Target, TsaE, a tRNA threonylcarbamoyladenosine biosynthesis protein from the Patescibacteria group: MKRKIHSLSKSGSSARRVERASVGMTRVRNVHDWPSVARDIATKLRPGSVLALQGPLGAGKTTFVQALASVLGATRVPKSPTFSMLRTYRVHRGPIRRLLHVDAYRIEHERDLAPLDLDVELSEPGTALVLEWPENVKKWLARRPHATLVIRIQKDGRTARLSR

Starting minibinder: NKLKKKVGEMARKLIREITANPADKFDEPFDEVQEKYTEVKFEVPYAKSEKEKEEKLEEAAKKLKKLQERLEELKKQ

The predicted pose of the binder on its target:
Amino acid sequence: MKRKIHSLSKSGSSARRVERASVGMTRVRNVHDWPSVARDIATKLRPGSVLALQGPLGAGKTTFVQALASVLGATRVPKSPTFSMLRTYRVHRGPIRRLLHVDAYRIEHERDLAPLDLDVELSEPGTALVLEWPENVKKWLARRPHATLVIRIQKDGRTARLSR
Amino acid sequence: NKLKKKVGEMARKLIREITANPADKFDEPFDEVQEKYTEVKFEVPYAKSEKEKEEKLEEAAKKLKKLQERLEELKKQ
């Protein structure tokens, strides 16, 4: 399914529009390509944004999240002392101040999300959510606006495509 | 139940205050508040007894109050 990113800026030159359209499908040849993808995604995040990360195990979803947090100005990796499902990054650039990273890999039922109280968390100022394994929480995700970064493994790397 | 809600509100208030301030000196306090908030949400509901739930909530409240005091001091700097 081809999907244009409607959040691309309309201002600027024709060259800028071409650049944003081509970044909608990006080849990731190695881990050093993730910051570029993360930078593009960061320009599209707003308070309340939900970004699903769809892709197989080992596709680089967590590496992308770390790159995104870094692009957003995070200087610390959050501790994971109690639960590994949720990490919260304090970030400093742009309108986002808090990036929630939920890994739904081990979710067996969508009600397992209830303790996170994500709707309340997302209502807090400057909060955005990145969710790995959206297929485990399809109904929760379908009930709200979101974008999906689709990561596919290719012969010589990965492709990342933002769809809505 | 009432104590859990109060502790959760304490944590959310602190997170909101810290989030409004971009200075690096608030990074460590943020991690500490976020950690206690996560414990209240994830560990307390699954504690084995009501006594254990109350102990964890009292610990979290004490830590959050100390963090609140530290935050107020940092704001004066």

The site spans a strand surface bearing Thr88, Arg90 and Arg98, loops carrying Arg76, Phe83, His92, Arg97 and Glu124, and a helical stretch with Pro115, Leu116 and Glu121. The binder meets it with two helices and their connecting loop. Below, residues numbered 75 or higher are the target's, and the rest are the binder's. All structures and binding effects come from computation, not experiment.

The first candidate combines D24Y and F30V in the second helix. Asp24 grazes the target's His92, while Phe30 rests against Thr88, Arg90 and Arg98. Predicted affinity falls, and no reliable pose emerges. Valine may be too short to replace the ring, though either mutation could be responsible.

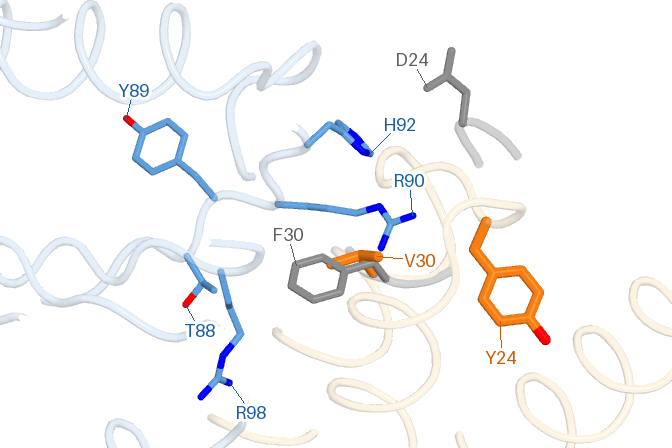
F30V and D24Y overlaid on the parent's pose near Thr88, Arg90, His92 and Arg98, with old side chains gray, new ones orange and target residues blue. The close-ups each come from a single predicted structure, whose polar contacts are dashed; the discussion ignores those that don't recur across predictions.

Next come P22W and D27Q. The backbone of loop residue Pro22 hydrogen-bonds to His92; Asp27 hydrogen-bonds to Thr75 and His92, contacts Arg76 and forms a salt bridge with Arg90. The pair is computed to be unfavorable, and its placement is uncertain. Removing a negative charge beside these arginines is a plausible cause, as is disturbing the loop.

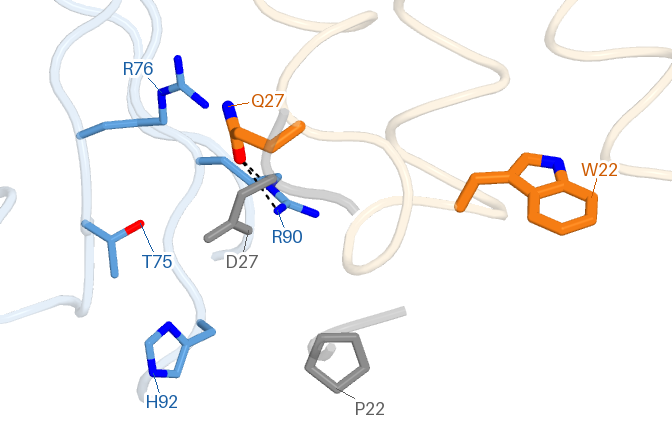
D27Q and P22W with Thr75, Arg76, Arg90 and His92.

D24E lengthens the acid that grazes His92, and P45Y replaces a second-helix proline with no lasting target contact. Predicted affinity rises sharply, making this the parent sequence. Tyr45 lies against Ala114 and Pro115, while Glu24 finds no consistent partner. Elsewhere, Arg12 gains a salt bridge to Glu124 and Gln34 a hydrogen bond to Arg98, although hydrogen bonds to His92 lapse. Added nonpolar contact or relief of a proline-strained helix could explain the gain, but neither mutation is tested alone.

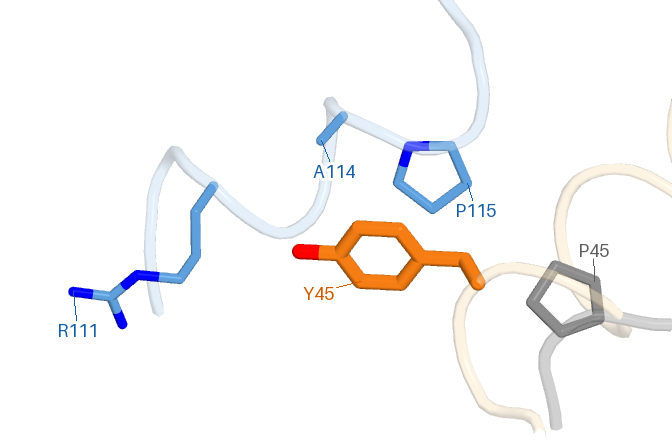
P45Y with Arg111, Ala114 and Pro115.

F30Q and Y37N exchange two aromatics for amides: Phe30 on the strand surface, and Tyr37 in light contact with Glu121. The candidate is far inferior by the score. Gln30 hydrogen-bonds to Arg90 and Asn37 to Glu121, but position 30 no longer reaches Thr88 or Arg98. The polar bonds apparently cannot repay the lost packing.

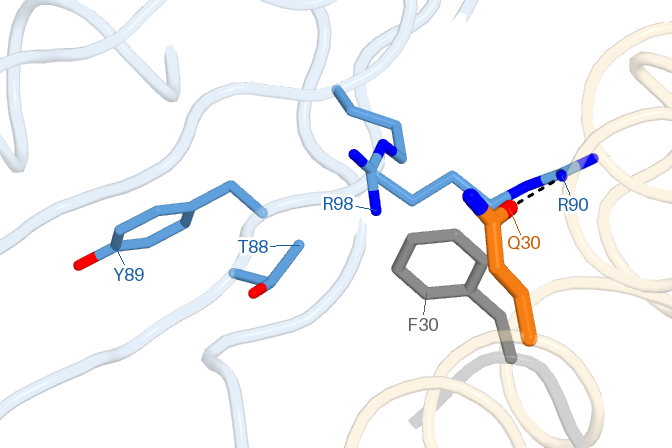
F30Q with Thr88, Tyr89, Arg90 and Arg98.

R16A removes the first-helix arginine paired with Glu124, and F42L shrinks a ring that touches Phe83, Met85, Pro115 and Leu116. Predicted affinity is essentially unchanged, so the parent stays. Ala16 only brushes Glu124, and Leu42 retains just Pro115. These contacts seem less important than their appearance suggests.

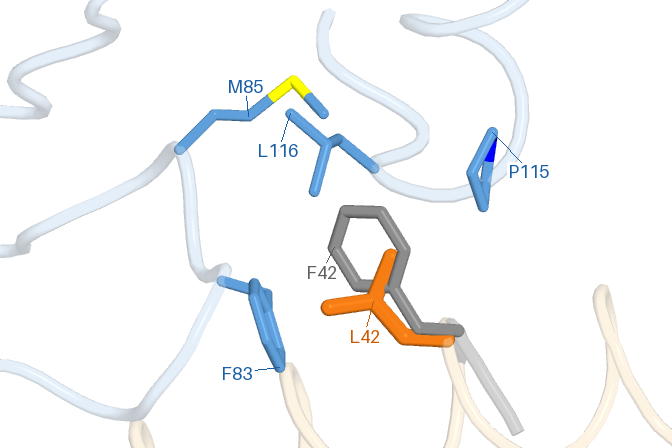
F42L with Phe83, Met85, Pro115 and Leu116.

In the candidate with I18E and E39D, the first-helix Ile18 originally bonds to Arg90 through its backbone, and Glu39 has no regular partner. The result is computed to be strongly unfavorable, with no dependable pose. A backbone bond needs no particular side chain, so the contacts do not explain this; isoleucine may support the binder's own fold.

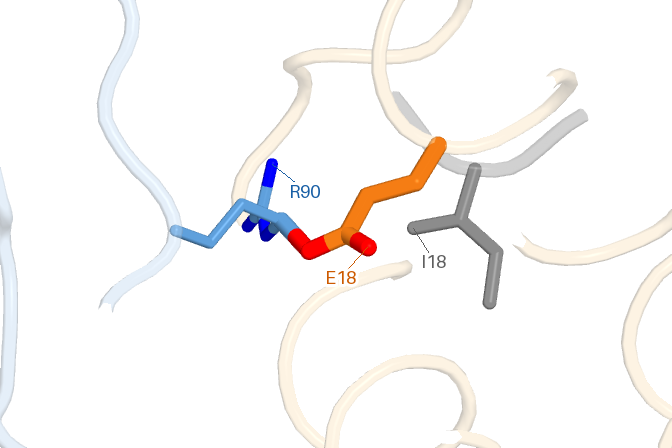
I18E beside Arg90.

T19E alters a threonine that skims Arg90 and Arg97, while F30Q again removes the ring from Thr88, Arg90 and Arg98. Predicted affinity falls steeply, and the binder shifts. Glu19 now contacts Arg76, Tyr89 and Arg90, with a backbone bond to Thr75, and Gln30 moves to Arg76. The backbone bonds from Ile18 and Asn21 to Arg90 disappear, suggesting that the original arrangement has lost its anchor.

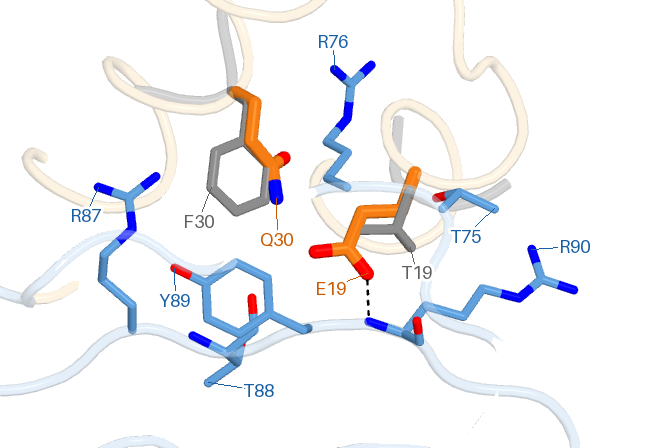
T19E and F30Q near Thr75, Arg76, Tyr89 and Arg90, with the old binder overlaid on the new pose.

Y37N returns with F42R, changing the tyrosine at the edge of Glu121 and the phenylalanine on the patch around Pro115. The score is about level, and neither is kept. Asn37 hydrogen-bonds to Glu121, Arg42 lies against Phe83 and Pro115, and Lys41 trades its bond to the Leu116 backbone for a salt bridge with Asp117. Tolerance of Y37N here points to F30Q as the likelier problem in their earlier pairing.

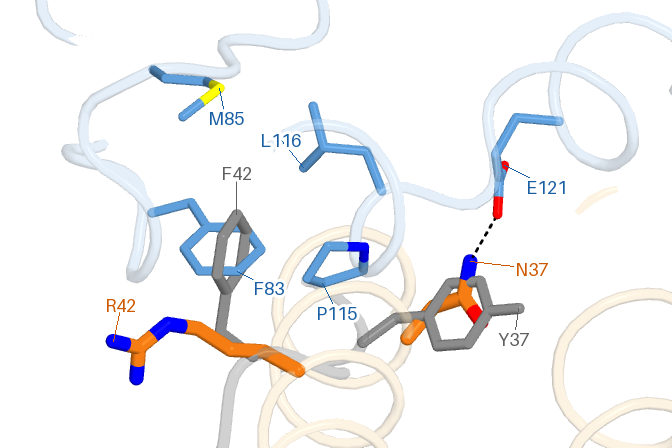
F42R and Y37N with Phe83, Met85, Pro115, Leu116 and Glu121.

E24Y replaces a glutamate without a settled contact, and F30L puts leucine where the ring covers Thr88, Arg90 and Arg98. This candidate is much inferior by the score and cannot be placed with confidence. Hydrophobicity alone may not suffice at position 30, though Tyr24 again confounds the comparison.

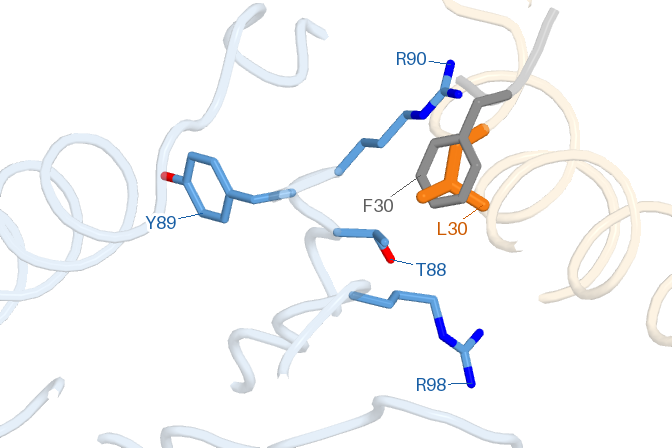
F30L with Thr88, Tyr89, Arg90 and Arg98.

Y37T and Y45F change the tyrosine brushing Glu121 and the one lying on Ala114 and Pro115. Predicted affinity drops heavily, leaving no trustworthy pose. The parent's contacts offer little explanation. Threonine's branched side chain might weaken the helix, but the loss of Tyr45's hydroxyl cannot be excluded.

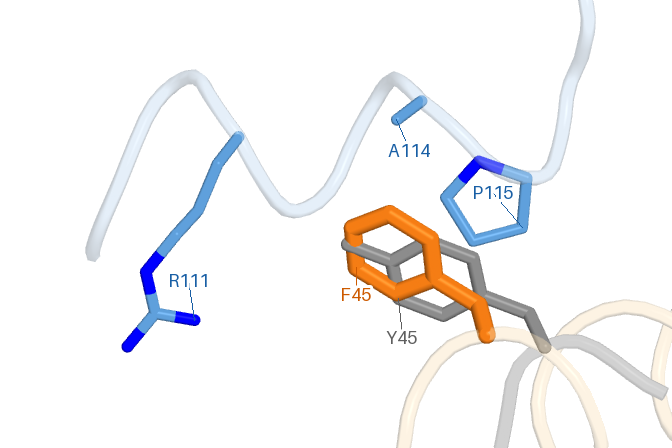
Y45F with Arg111, Ala114 and Pro115.

G8Y and T19L both lie in the first helix, where Gly8 makes no persistent target contact and Thr19 skims Arg90 and Arg97. The combination is computed to be favorable and becomes the parent sequence. Leu19 settles against Arg97 and Arg98, Tyr8 stays off the interface, and Pro22 and Asp27 regain hydrogen bonds to His92. Leucine probably suits the nonpolar stems of the arginines, while replacing glycine may also steady the helix.

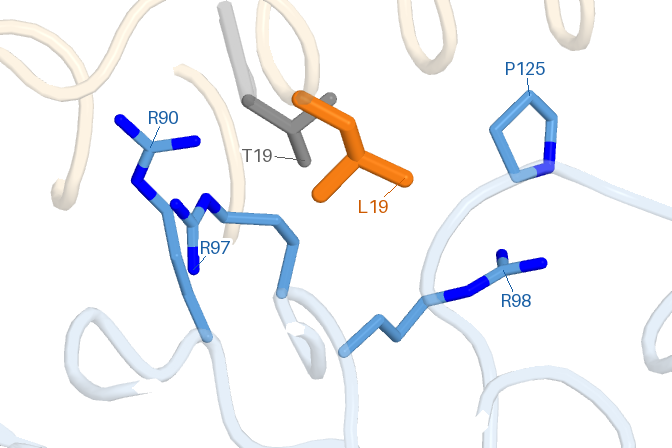
T19L with Arg90, Arg97, Arg98 and Pro125.

E39M and F42S follow. In this parent, Glu39 touches Phe83, and Phe42 contacts Phe83, Pro115 and Leu116. Predicted affinity holds roughly steady, and the parent is retained. Met39 has no stable contact and Ser42 merely grazes Pro115, further evidence that a large side chain at position 42 is optional.

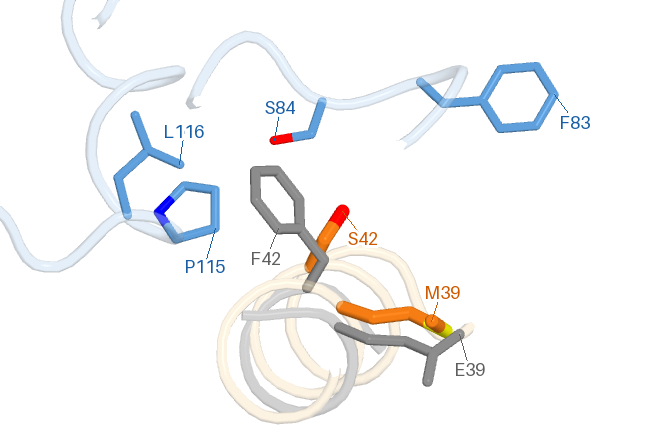
F42S and E39M with Phe83, Ser84, Pro115 and Leu116.

I18E is now paired with T38Y. Ile18 both packs against Arg90 and bonds to it through the backbone, while Thr38 just reaches Leu86. By the score, the candidate is markedly inferior. Glu18 keeps the backbone bond and adds a salt bridge to Arg90, and Tyr38 contacts Leu86 and hydrogen-bonds to Glu121. However, Phe30 loses Thr88 and Arg98, so the new interactions may come at the cost of more valuable packing.

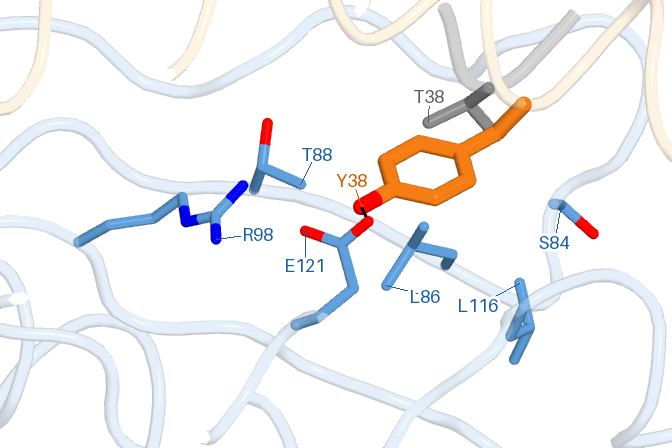
T38Y with Leu86, Thr88, Arg98, Leu116 and Glu121.

A23S changes a loop alanine whose backbone bonds to Arg90, and P29L replaces a second-helix proline with no sustained target contact. Predicted affinity rises, and both mutations pass into the parent sequence. Ser23 only brushes Arg90 and His92, Leu29 does not engage the target, and packing by Ile18 and Asp27 diminishes. The contacts do not account for the gain; a more regular helix without the proline is one possibility.

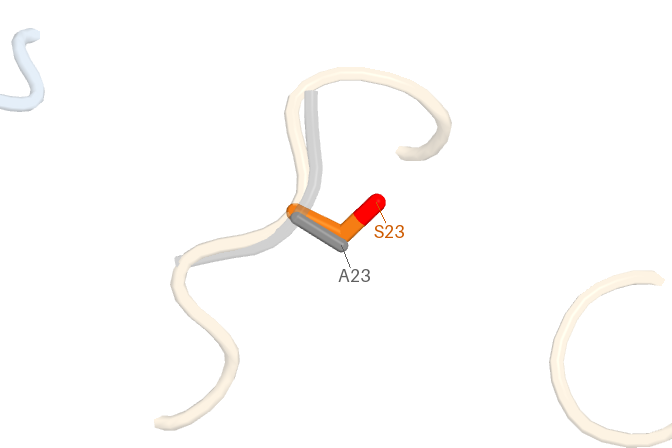
A23S, with no target residue near enough to be drawn.

P22L replaces the proline whose backbone bonds to His92, and Y45S takes the ring off Ala114 and Pro115. The computed effect is neutral, so neither is adopted. Leu22 preserves the backbone bond and reaches Arg97, while Ser45 still touches Pro115. Unless the two effects cancel, the earlier gain with P45Y may owe more to losing proline than to adding a ring.

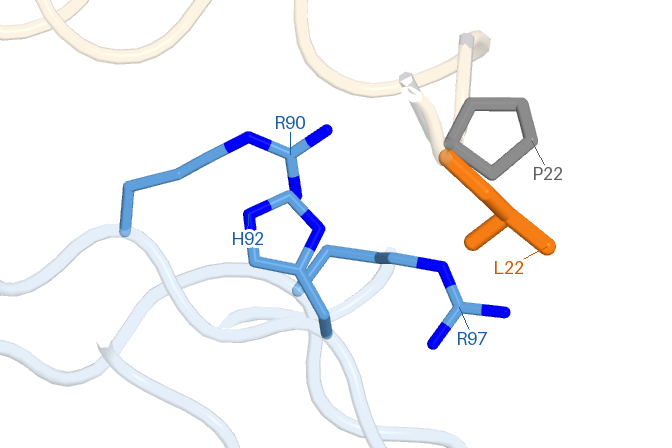
P22L with Arg90, His92 and Arg97.

L19I and F30G alter two residues that share Arg90 and Arg98, with Leu19 also touching Arg97 and Phe30 touching Thr88. They are computed to be highly unfavorable. Ile19 contacts Arg97 and Pro125 instead, and Gly30 scarcely reaches Arg90. Neither covers Arg98, and glycine probably loosens the helix too.

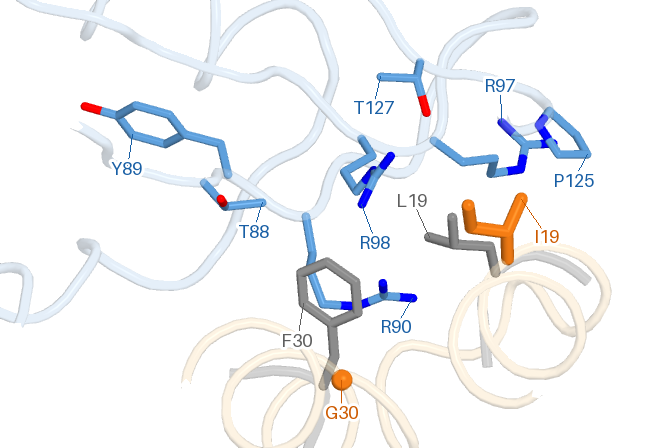
L19I and F30G with Thr88, Arg90, Arg97, Arg98 and Pro125.

R12K shortens an arginine that lies on Val120 and pairs with Glu124, while L19N makes the leucine among Arg90, Arg97 and Arg98 polar. Predicted affinity falls. Lys12 makes only glancing contact, and Asn19 hydrogen-bonds to Arg90 and keeps Arg97 but loses Arg98. Either the missing salt bridge or the reduced packing could be the cause.

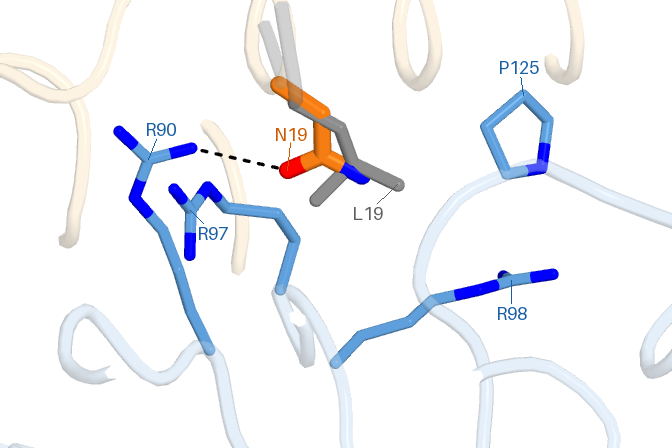
L19N with Arg90, Arg97, Arg98 and Pro125.

L19E puts an acid in place of the leucine among those arginines, and F30W enlarges the ring on Thr88, Arg90 and Arg98. The score rates this candidate far inferior. Trp30 keeps the ring's contacts and adds Tyr89, but Glu19 hardly meets Arg90 or Arg98. Opposite charge apparently does not replace leucine's packing, although tryptophan may also be too bulky.

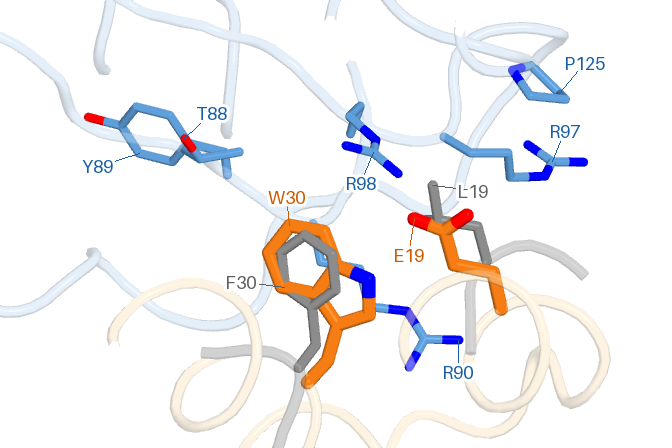
F30W and L19E with Thr88, Tyr89, Arg90, Arg97 and Arg98.

The best design carries G8Y, T19L, A23S, D24E, P29L and P45Y. It is far superior to the start by the score, and its interface is predicted with confidence.

Final sequence: NKLKKKVYEMARKLIREILANPSEKFDELFDEVQEKYTEVKFEVYYAKSEKEKEEKLEEAAKKLKKLQERLEELKKQ

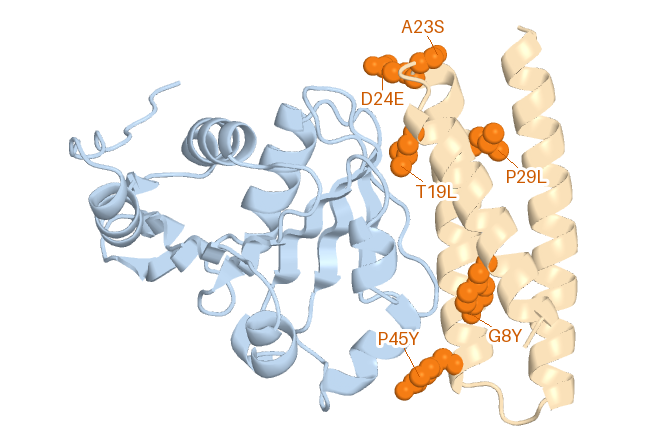
The final complex, with the target pale blue, the binder pale orange and side chains that differ from the start as orange spheres.

The predictions favor a binder that covers the target's Thr88, Arg90, Arg97 and Arg98 with nonpolar side chains, specifically phenylalanine at position 30 and leucine at 19. Every candidate replacing Phe30 scores worse, although each carries a second mutation. Around this center, the favored design has an acid at 27 for Arg90, Thr75 and His92, and backbone bonds from Ile18 and Asn21 to Arg90 and from Pro22 to His92. It also pairs Arg12 with Glu124, Asp31 with Arg76 and Lys41 with Glu121, though the last two are never varied.

The patch around Phe83 and Pro115 appears more permissive: position 42 accepts leucine, arginine or serine, and 45 accepts serine, in the combinations tried. Both candidates that remove a proline from the second helix improve. The predictions argue against glutamate at 18 or 19 despite the nearby arginines, and against giving up packing on the strand surface for extra hydrogen bonds or salt bridges.